# A helical minibinder against a DUF2946 family protein

The starting design was an 86-residue minibinder that laid three helices against a DUF2946 family protein from Undibacterium.

Target sequence: MDDIVKAAMLKWPDVPDCYGWLALDARGQWRMRDEACQRTGGAGDIIRNPALQAFIGRNYQSDEAGNWYFQNGPQRVFVELEVCPWICSLTPEGIRLHTGAALTSISAVLIDEQQRFYLTGENKLCLLDDRDTELLINCIQAESPENALEVLDIWLENPAGGSLHVRLPGQRNTLPVQFAKTTEMQAQFPYIRKPAP

Starting binder sequence: RRFRRRVRRLFRRYVRRYLEASDEEKLRVFSPYMTLLLRLLNDDDDPEDEGFVPLAFLYMLPMRHMPDEDLEEFLEEFEEFAENAD

Predicted complex (target, then binder):
């Protein structure tokens, strides 16, 4: 947490919490939702400035109830989540979270009933940016790389009846791929998608 | 330093307009200024503004929720930090 944030918190301790203005989408983009957008339920405008993205990312945290927020100086700015609190992407250097941090200890890959992919690790549930789905599929252990999609498709017909493993970039060990319903994931990793006063 | 001057001017206009507005109109004053700020920040790609950009965001969003009696002091604090941002 930045020193200027800490100083502002001490000087202005009574600033009310902010709801509805900030969102995190399924591709890890921060979005600003003005009052018209909030009324209509729109996604909001993407925050594209890199310094602002970094500022939000390094001040992003949750409360004990599972609400996620950006600590904007004296004000908690609660985040509406399209899917879940962490979004990740695959890079040549490893796994990157939407906050800019690295995810270095990974336990498993999960697939939900909508065929979204997730990584679990460091006590986090991280939705894979859908633009990296093909890259993840190509990491599936198969007799040859061109068979990876077929192996996945067969496994999805009966996930409990077989095993599926991936080897991600920068990871020495393979990881199990597991099917889980979104309700099961939220029971294990509780969070609130739409914080409210 | 045209970008920073535009942002500081935006803040002053918001505070003036908000304090002069009737209670009914105050509910709608903030949103256009926040939208304009986001457009200015998204259009700025100068790495020298790296320290200023978080400062601008840090101060603008809370202004919507601050009591009138604190708002001028909050603006003055922003102005002081903005003059010294790298």
């Amino acid at each position: 947490m930045d020193d200027i944030v800490k100083a502002a918190m001490l000087k202005w301790p009574d600033v009310p919490d902010c709801y509805g203005w900030l969102a995190l989408d399924a591709r890890g983009q921060w979005r600003m939702r003005d009052e018209a957008c909030q009324r209509t339920g729109g996604a909001g405008d993407i925050i594209r400035n890199p310094a602002l993205q970094a500022f939000i990312g390094r001040n992003y945290q949750s409360d004990e109830a599972g609400n996620w927020y950006f600590q904007n100086g004296p004000q908690r700015v609660f985040v509406e989540l399209e899917v879940c609190p962490w979004i990740c992407s695959l890079t040549p250097e490893g796994i990157r979270l939407h906050t800019g941090a690295a995810l270095t200890s990974i336990s498993a890959v999960l697939i939900d009933e909508q065929q979204r992919f997730y990584l679990t690790g460091e006590n986090k549930l991280c939705l894979l940016d859908d633009r990296d789905t093909e890259l993840l599929i190509n990491c599936i252990q198969a007799e040859s790389p061109e068979n990876a999609l077929e192996v996945l498709d067969i496994w999805l017909e009966n996930p409990a009846g077989g095993s599926l493993h991936v080897r991600l970039p920068g990871q020495r060990n393979t990881l199990p791929v597991q099917f889980a319903k979104t309700t099961e994931m939220q029971a294990q990793f509780p969070y609130i998608r739409k914080p409210a006063p | 330093r045209r970008f920073r001057r535009r942002v500081r001017r935006l803040f002053r206009r918001y505070v003036r307009r908000y304090l002069e507005a009737s209670d009914e109109e105050k509910l709608r004053v903030f949103s256009p200024y926040m939208t304009l700020l986001l457009r200015l920040l998204n259009d700025d790609d100068d790495p020298e503004d790296e320290g200023f950009v978080p400062l601008a965001f840090l101060y603008m969003l809370p202004m919507r929720h601050m009591p009138d009696e604190d708002l001028e002091e909050f603006l003055e604090e922003f102005e002081e930090f903005a003059e010294n941002a790298d």

The binder's helix 2 ran from the target's Trp21 to its loop around Asn49. Helix 3 set Phe57 and Leu61 against a hydrophobic surface formed by the target's Trp21, Met32, Leu52, Phe70 and Val77, while helix 4 gathered around the target's Trp12. All structures and binding outcomes described here were computed rather than measured.

## The Asn49 loop and the hydrophobic centre

The first mutant changed aspartate 44 to serine and glutamate 50 to arginine. Asp44 had hydrogen-bonded through its backbone to the target's Asn49, and Glu50 had grazed Ala51. Predicted binding was stronger, and this became the current lead. Both contacts persisted, and the binder's Ser31 gained a hydrogen bond to the target's Glu35. Reduced negative charge may have helped, though neither substitution was tested alone.

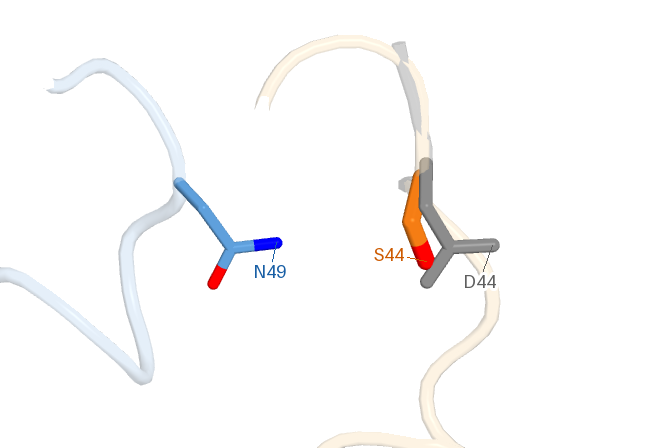
Aspartate 44 to serine beside the target's Asn49, with the old side chain gray, the new one orange and target residues blue. Only one of the repeated predictions is pictured each time, with dashes for its possible hydrogen bonds; some don't hold up in repeat predictions, and the text doesn't count them.

Next came proline 62 to isoleucine with glutamate 77 to isoleucine. Pro62 had rested on the target's Pro74 and Gln75, while Glu77 had formed a salt bridge with Lys11 and a hydrogen bond to Trp12. The ranking hardly moved, and the lead stood. Ile62 met the target's Met9, Val15 and Pro74, and Ile77 met Ala8 and Trp12, so nonpolar packing perhaps offset the lost polar bonds.

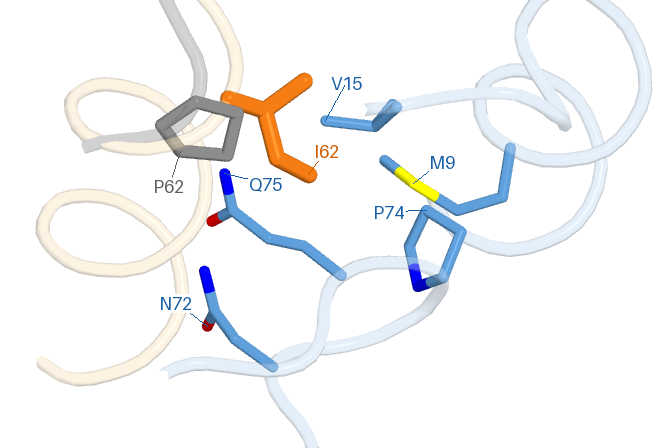
Proline 62 to isoleucine, with the target's Met9, Val15, Pro74 and Gln75.

Leucine 61 to glutamine was paired with glutamate 77 to aspartate, shortening the partner of the target's Lys11. Leu61 had lain against the target's Cys18, Trp21 and Val77. This mutant ranked lower. Gln61 only skimmed that patch, and Asp77 kept the salt bridge but lost the Trp12 hydrogen bond. An amide probably suited the hydrophobic surface poorly.

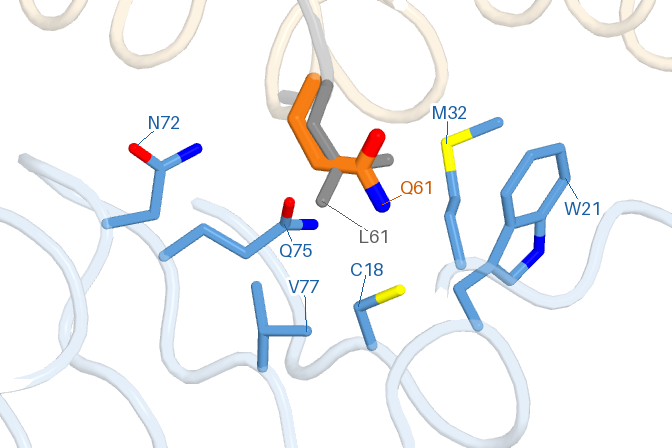
Leucine 61 to glutamine among the target's Cys18, Trp21 and Val77.

Phenylalanine 57 to valine came with glutamate 77 to leucine. The ring had covered the target's Met32, Leu52 and Phe70, and the acid had held Lys11 and Trp12. Predicted binding was far weaker. Val57 no longer reached Met32, and Leu77 kept only packing on Trp12. Since isoleucine had been tolerated at 77, lost bulk at 57 seemed the likelier cause.

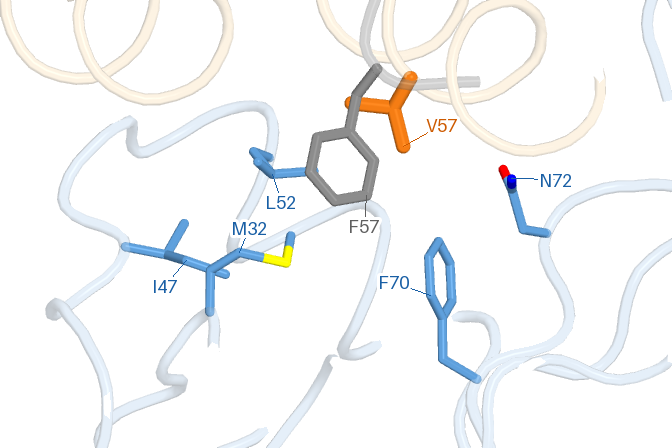
Phenylalanine 57 to valine against the target's Met32, Leu52 and Phe70.

## Helix 4 and the adjoining end of helix 3

Phenylalanine 81 to arginine altered a residue lying on the target's Ile4. The substitution was predicted to improve binding and joined the current lead. Arg81 still touched Ile4, and the binder's Asn42 and Met66 gained contacts with the target's Ile47 and Val15, respectively. A polar side chain may have suited this peripheral site, but the local contacts did not explain the gain.

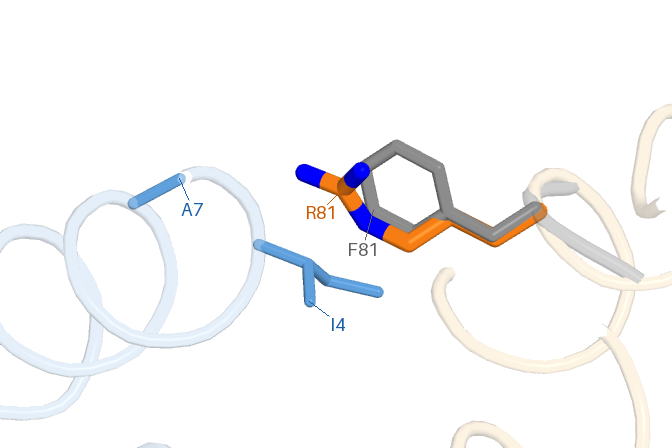
Phenylalanine 81 to arginine near the target's Ile4 and Ala7.

Phenylalanine 74 to asparagine replaced a ring that touched the target's Trp12 and Pro74. By the model, the mutant was much less likely to bind. Asn74 retained only Trp12, and the binder's Leu61 came away from the target's Cys18 and Trp21. The ring apparently helped to seat the neighbouring helix as well as its own.

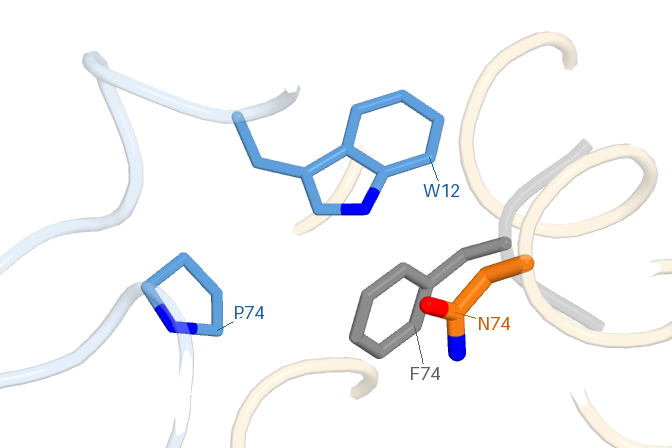
Phenylalanine 74 to asparagine, with the target's Trp12 and Pro74.

Arginine 64 to asparagine changed the salt-bridge partner of the target's Glu35. It was predicted to impair binding. Asn64 made no lasting contact, and the binder's Ser31 also lost its bond to Glu35. The short, neutral amide presumably lacked the reach and charge to hold that carboxylate.

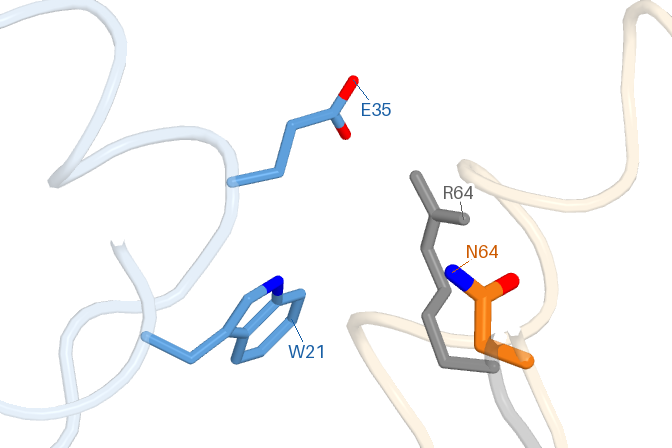
Arginine 64 to asparagine near the target's Trp21 and Glu35.

## The surface from Met32 to Ile4

Phenylalanine 57 to methionine was combined with glutamate 77 to aspartate. Phe57 had contacted the target's Met32, Leu52, Phe70 and Asn72, and Glu77 its Lys11 and Trp12. Predicted binding was about the same, so the lead was retained. Met57 reached the same hydrophobic residues, and Asp77 kept the salt bridge. A long, flexible side chain could apparently stand in for the ring. The tolerance of aspartate also pointed to Gln61 as the earlier liability.

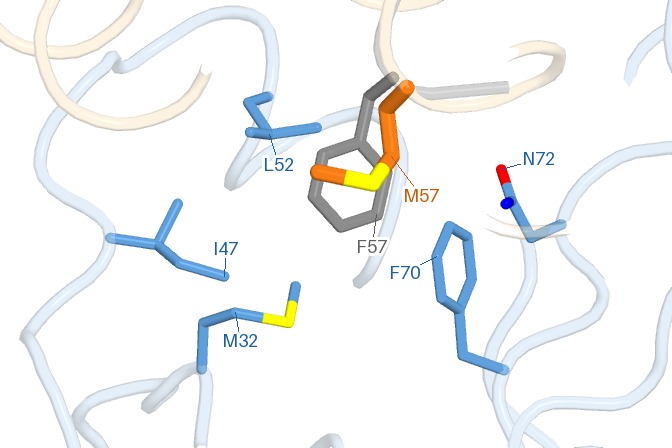
Phenylalanine 57 to methionine amid the target's Met32, Leu52 and Phe70.

Leucine 27 to phenylalanine and leucine 55 to phenylalanine enlarged residues that had brushed the target's Glu35 and Ile4, respectively. The pair ranked lower. Phe27 remained marginal and Phe55 settled on Ile4, while contacts with the target's Ile47 and Ala51 were lost elsewhere. Bulk at the rim may have disturbed the fit.

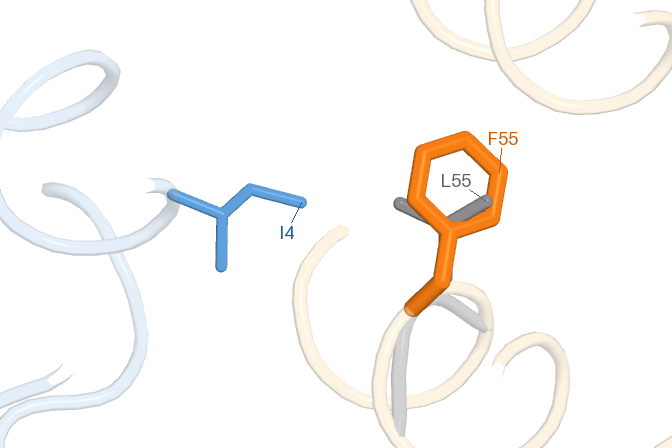
Leucine 55 to phenylalanine beside the target's Ile4.

Another mutant carried arginine 50 to tryptophan and leucine 55 to methionine, at sites in glancing contact with the target's Ala51 and Ile4. Together they were predicted to diminish binding. Trp50 lay on the target's Pro50 and Ala51, and Met55 on Ile4. These added contacts did not account for the decline, although losing the charge at 50 might have contributed.

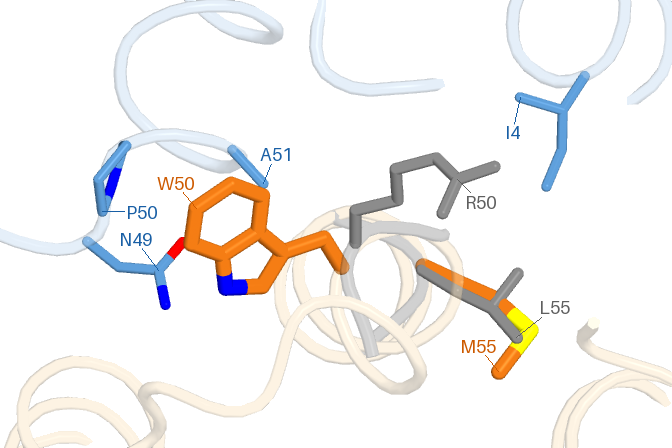
Arginine 50 to tryptophan and leucine 55 to methionine, with the target's Ile4, Pro50 and Ala51.

Threonine 35 to glutamine accompanied leucine 58 to glutamine. Thr35 had scarcely reached the target's Asp34, whereas Leu58 had touched Ile4, Phe55 and Gly73 and bonded through its backbone to Asn72. The mutant ranked higher and became the current lead. Gln35 hydrogen-bonded to Asp34, against which the binder's Ser31 and Met34 now also packed. Gln58 kept the backbone bond and lay along Phe55 and Asn72. Long amides plausibly suited these partly polar sites, but their contributions could not be separated.

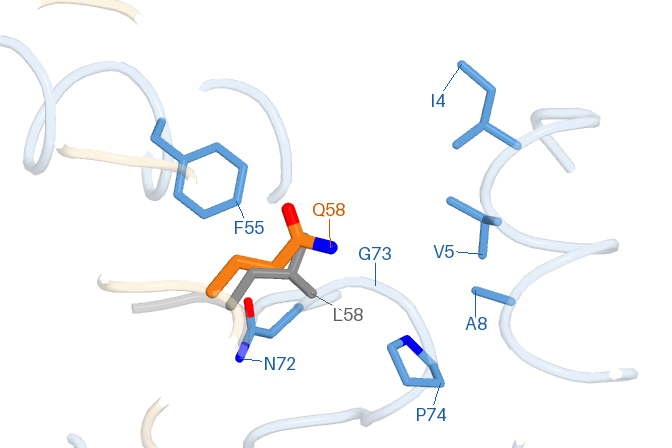
Leucine 58 to glutamine among the target's Ile4, Phe55, Asn72 and Gly73.

## The binder's tail and the faces around Trp12 and Trp21

Arginine 81 to glutamate and alanine 85 to leucine involved residues with no persistent target contact in the current lead. Predicted binding was essentially unchanged, and neither was kept. The new side chains also stayed clear of the target, suggesting that positive charge at 81 was unimportant.

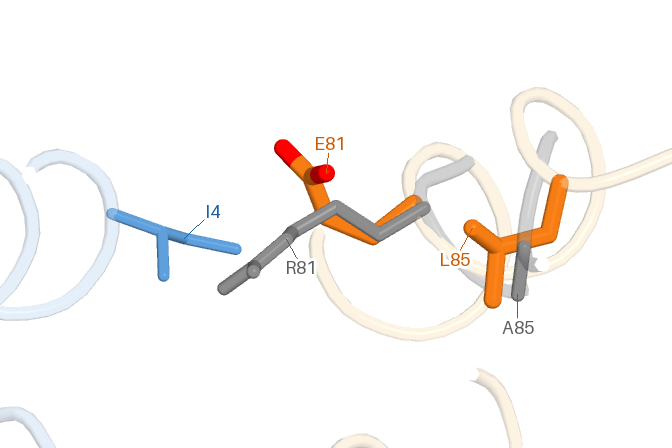
Arginine 81 to glutamate and alanine 85 to leucine, with the target's Ile4.

Leucine 61 to aspartate was tried with phenylalanine 74 to isoleucine. Leu61 had nestled against the target's Trp21, Met32 and Val77, and Phe74 against Trp12. The mutant ranked far lower. Asp61 exchanged that packing for a hydrogen bond to the target's Gln75, while Ile74 still touched Trp12. Placing a carboxylate on a hydrophobic patch was probably costly, though losing the ring at 74 could also have mattered.

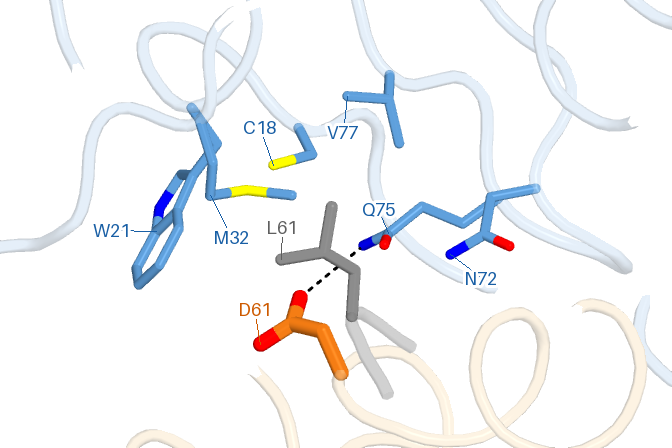
Leucine 61 to aspartate among the target's Trp21, Met32, Gln75 and Val77.

Valine 53 to isoleucine came with aspartate 70 to proline. Val53 had touched the target's Leu52, and Asp70 had rested on Trp12 near the like-charged Asp14. The pair was predicted to impair binding severely. Ile53 added contact with the target's Asn49, but Pro70 hardly met Trp12, and the binder's Asp43 lost its salt bridge to the target's Arg48. Proline may have distorted helix 4, although crowding at 53 was not excluded.

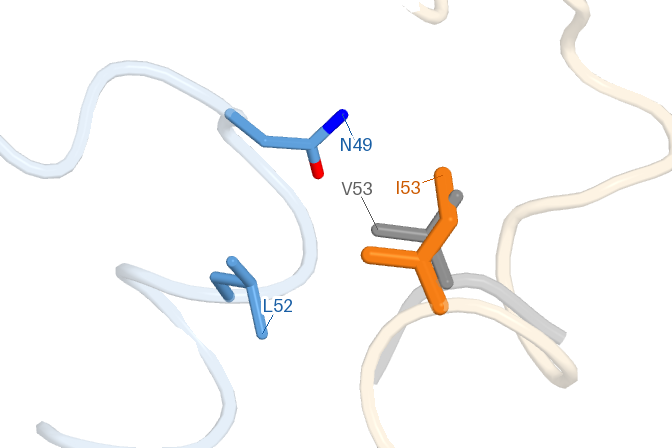
Valine 53 to isoleucine beside the target's Asn49 and Leu52.

Leucine 41 to methionine and arginine 64 to methionine followed. Leu41 had touched the target's Leu52 and bonded through its backbone to Asn49, while Arg64 had lain on Trp21 and paired with Glu35. By the model, this mutant was less likely to bind. Met41 kept only the backbone bond, and Met64 only the Trp21 contact. As with asparagine at 64, the missing salt bridge was a plausible cause.

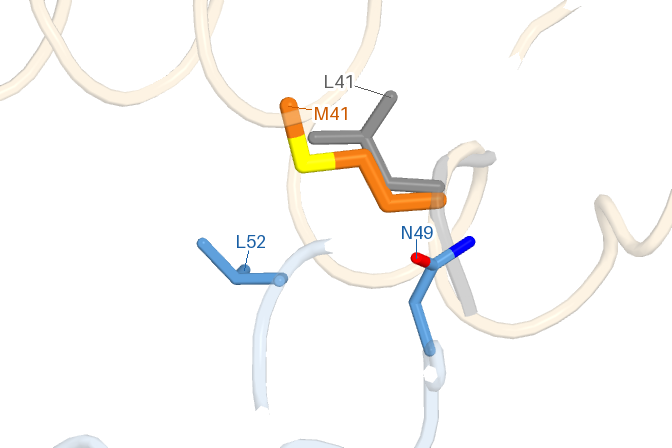
Leucine 41 to methionine near the target's Asn49 and Leu52.

Methionine 34 to phenylalanine was joined by glutamate 77 to aspartate. Met34 had contacted the target's Trp21 and Asp34, and Glu77 its Lys11 and Trp12. The mutant ranked about level with the current lead, which stayed. Phe34 added the target's Met32 as the binder's Leu61 lost it, perhaps an even trade, and Asp77 again preserved the salt bridge.

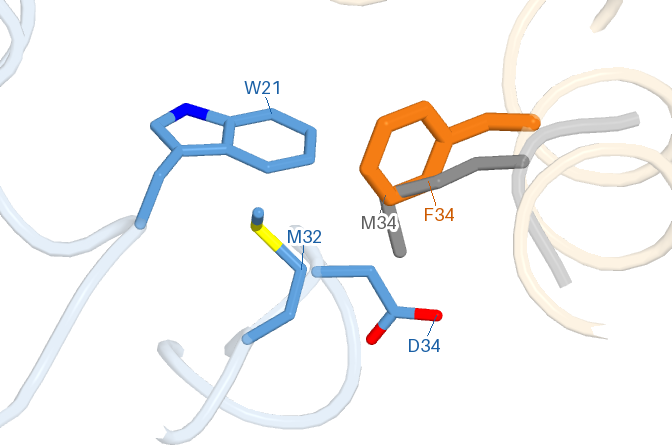
Methionine 34 to phenylalanine against the target's Trp21, Met32 and Asp34.

Methionine 34 to leucine and leucine 61 to aspartate changed two neighbours of the target's Trp21, the first also touching Asp34 and the second Met32 and Val77. Predicted binding was much weaker. The binder could not be placed reliably, so its new contacts were unknown. The earlier polar substitutions at 61 made the aspartate the likelier cause.

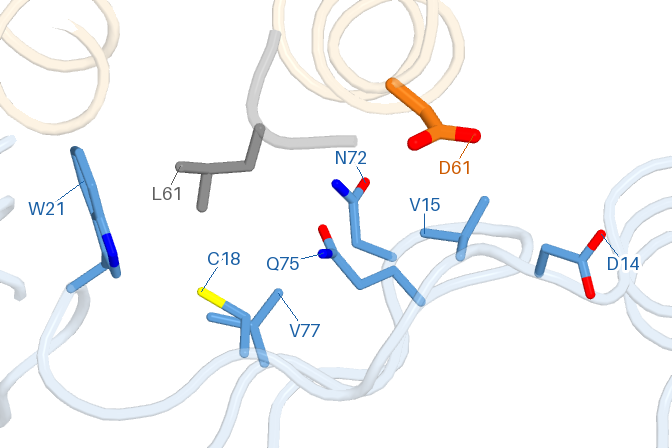
Leucine 61 to aspartate, overlaid on the earlier design's pose, with the target's Cys18, Trp21, Gln75 and Val77.

## The whole interface

The best design carried aspartate 44 to serine, glutamate 50 to arginine, phenylalanine 81 to arginine, threonine 35 to glutamine and leucine 58 to glutamine. It ranked far higher than the starting design, and its interface was predicted with confidence.

Final binder sequence: RRFRRRVRRLFRRYVRRYLEASDEEKLRVFSPYMQLLLRLLNDSDDPEDRGFVPLAFQYMLPMRHMPDEDLEEFLEEFEERAENAD

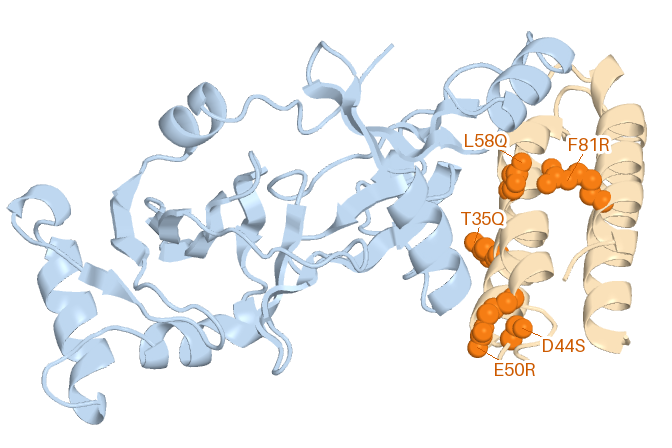
The final complex, with the target pale blue, the binder pale orange and side chains that differ from the start as orange spheres.

The predictions favored a binder with three hydrophobic anchors: phenylalanine or methionine at 57 against the target's Met32, Leu52 and Phe70, leucine at 61 against Trp21 and Val77, and phenylalanine at 74 against Trp12. Around these they favored arginine at 64 to pair with the target's Glu35, glutamines together at 35 and 58, serine at 44 together with arginine at 50, and a polar residue at 81. Asn42 hydrogen-bonded to the backbone of the target's Asn49 loop in both starting and final designs but was never varied, while position 77 accepted several side chains.

The predictions disfavored small or polar replacements for the anchors, especially aspartate at 61, and loss of the charge at 64. On the evidence of paired substitutions only, they also disfavored proline at 70 with isoleucine at 53, and bulkier or longer hydrophobic residues at rim positions 27, 50 and 55, even where these added contacts.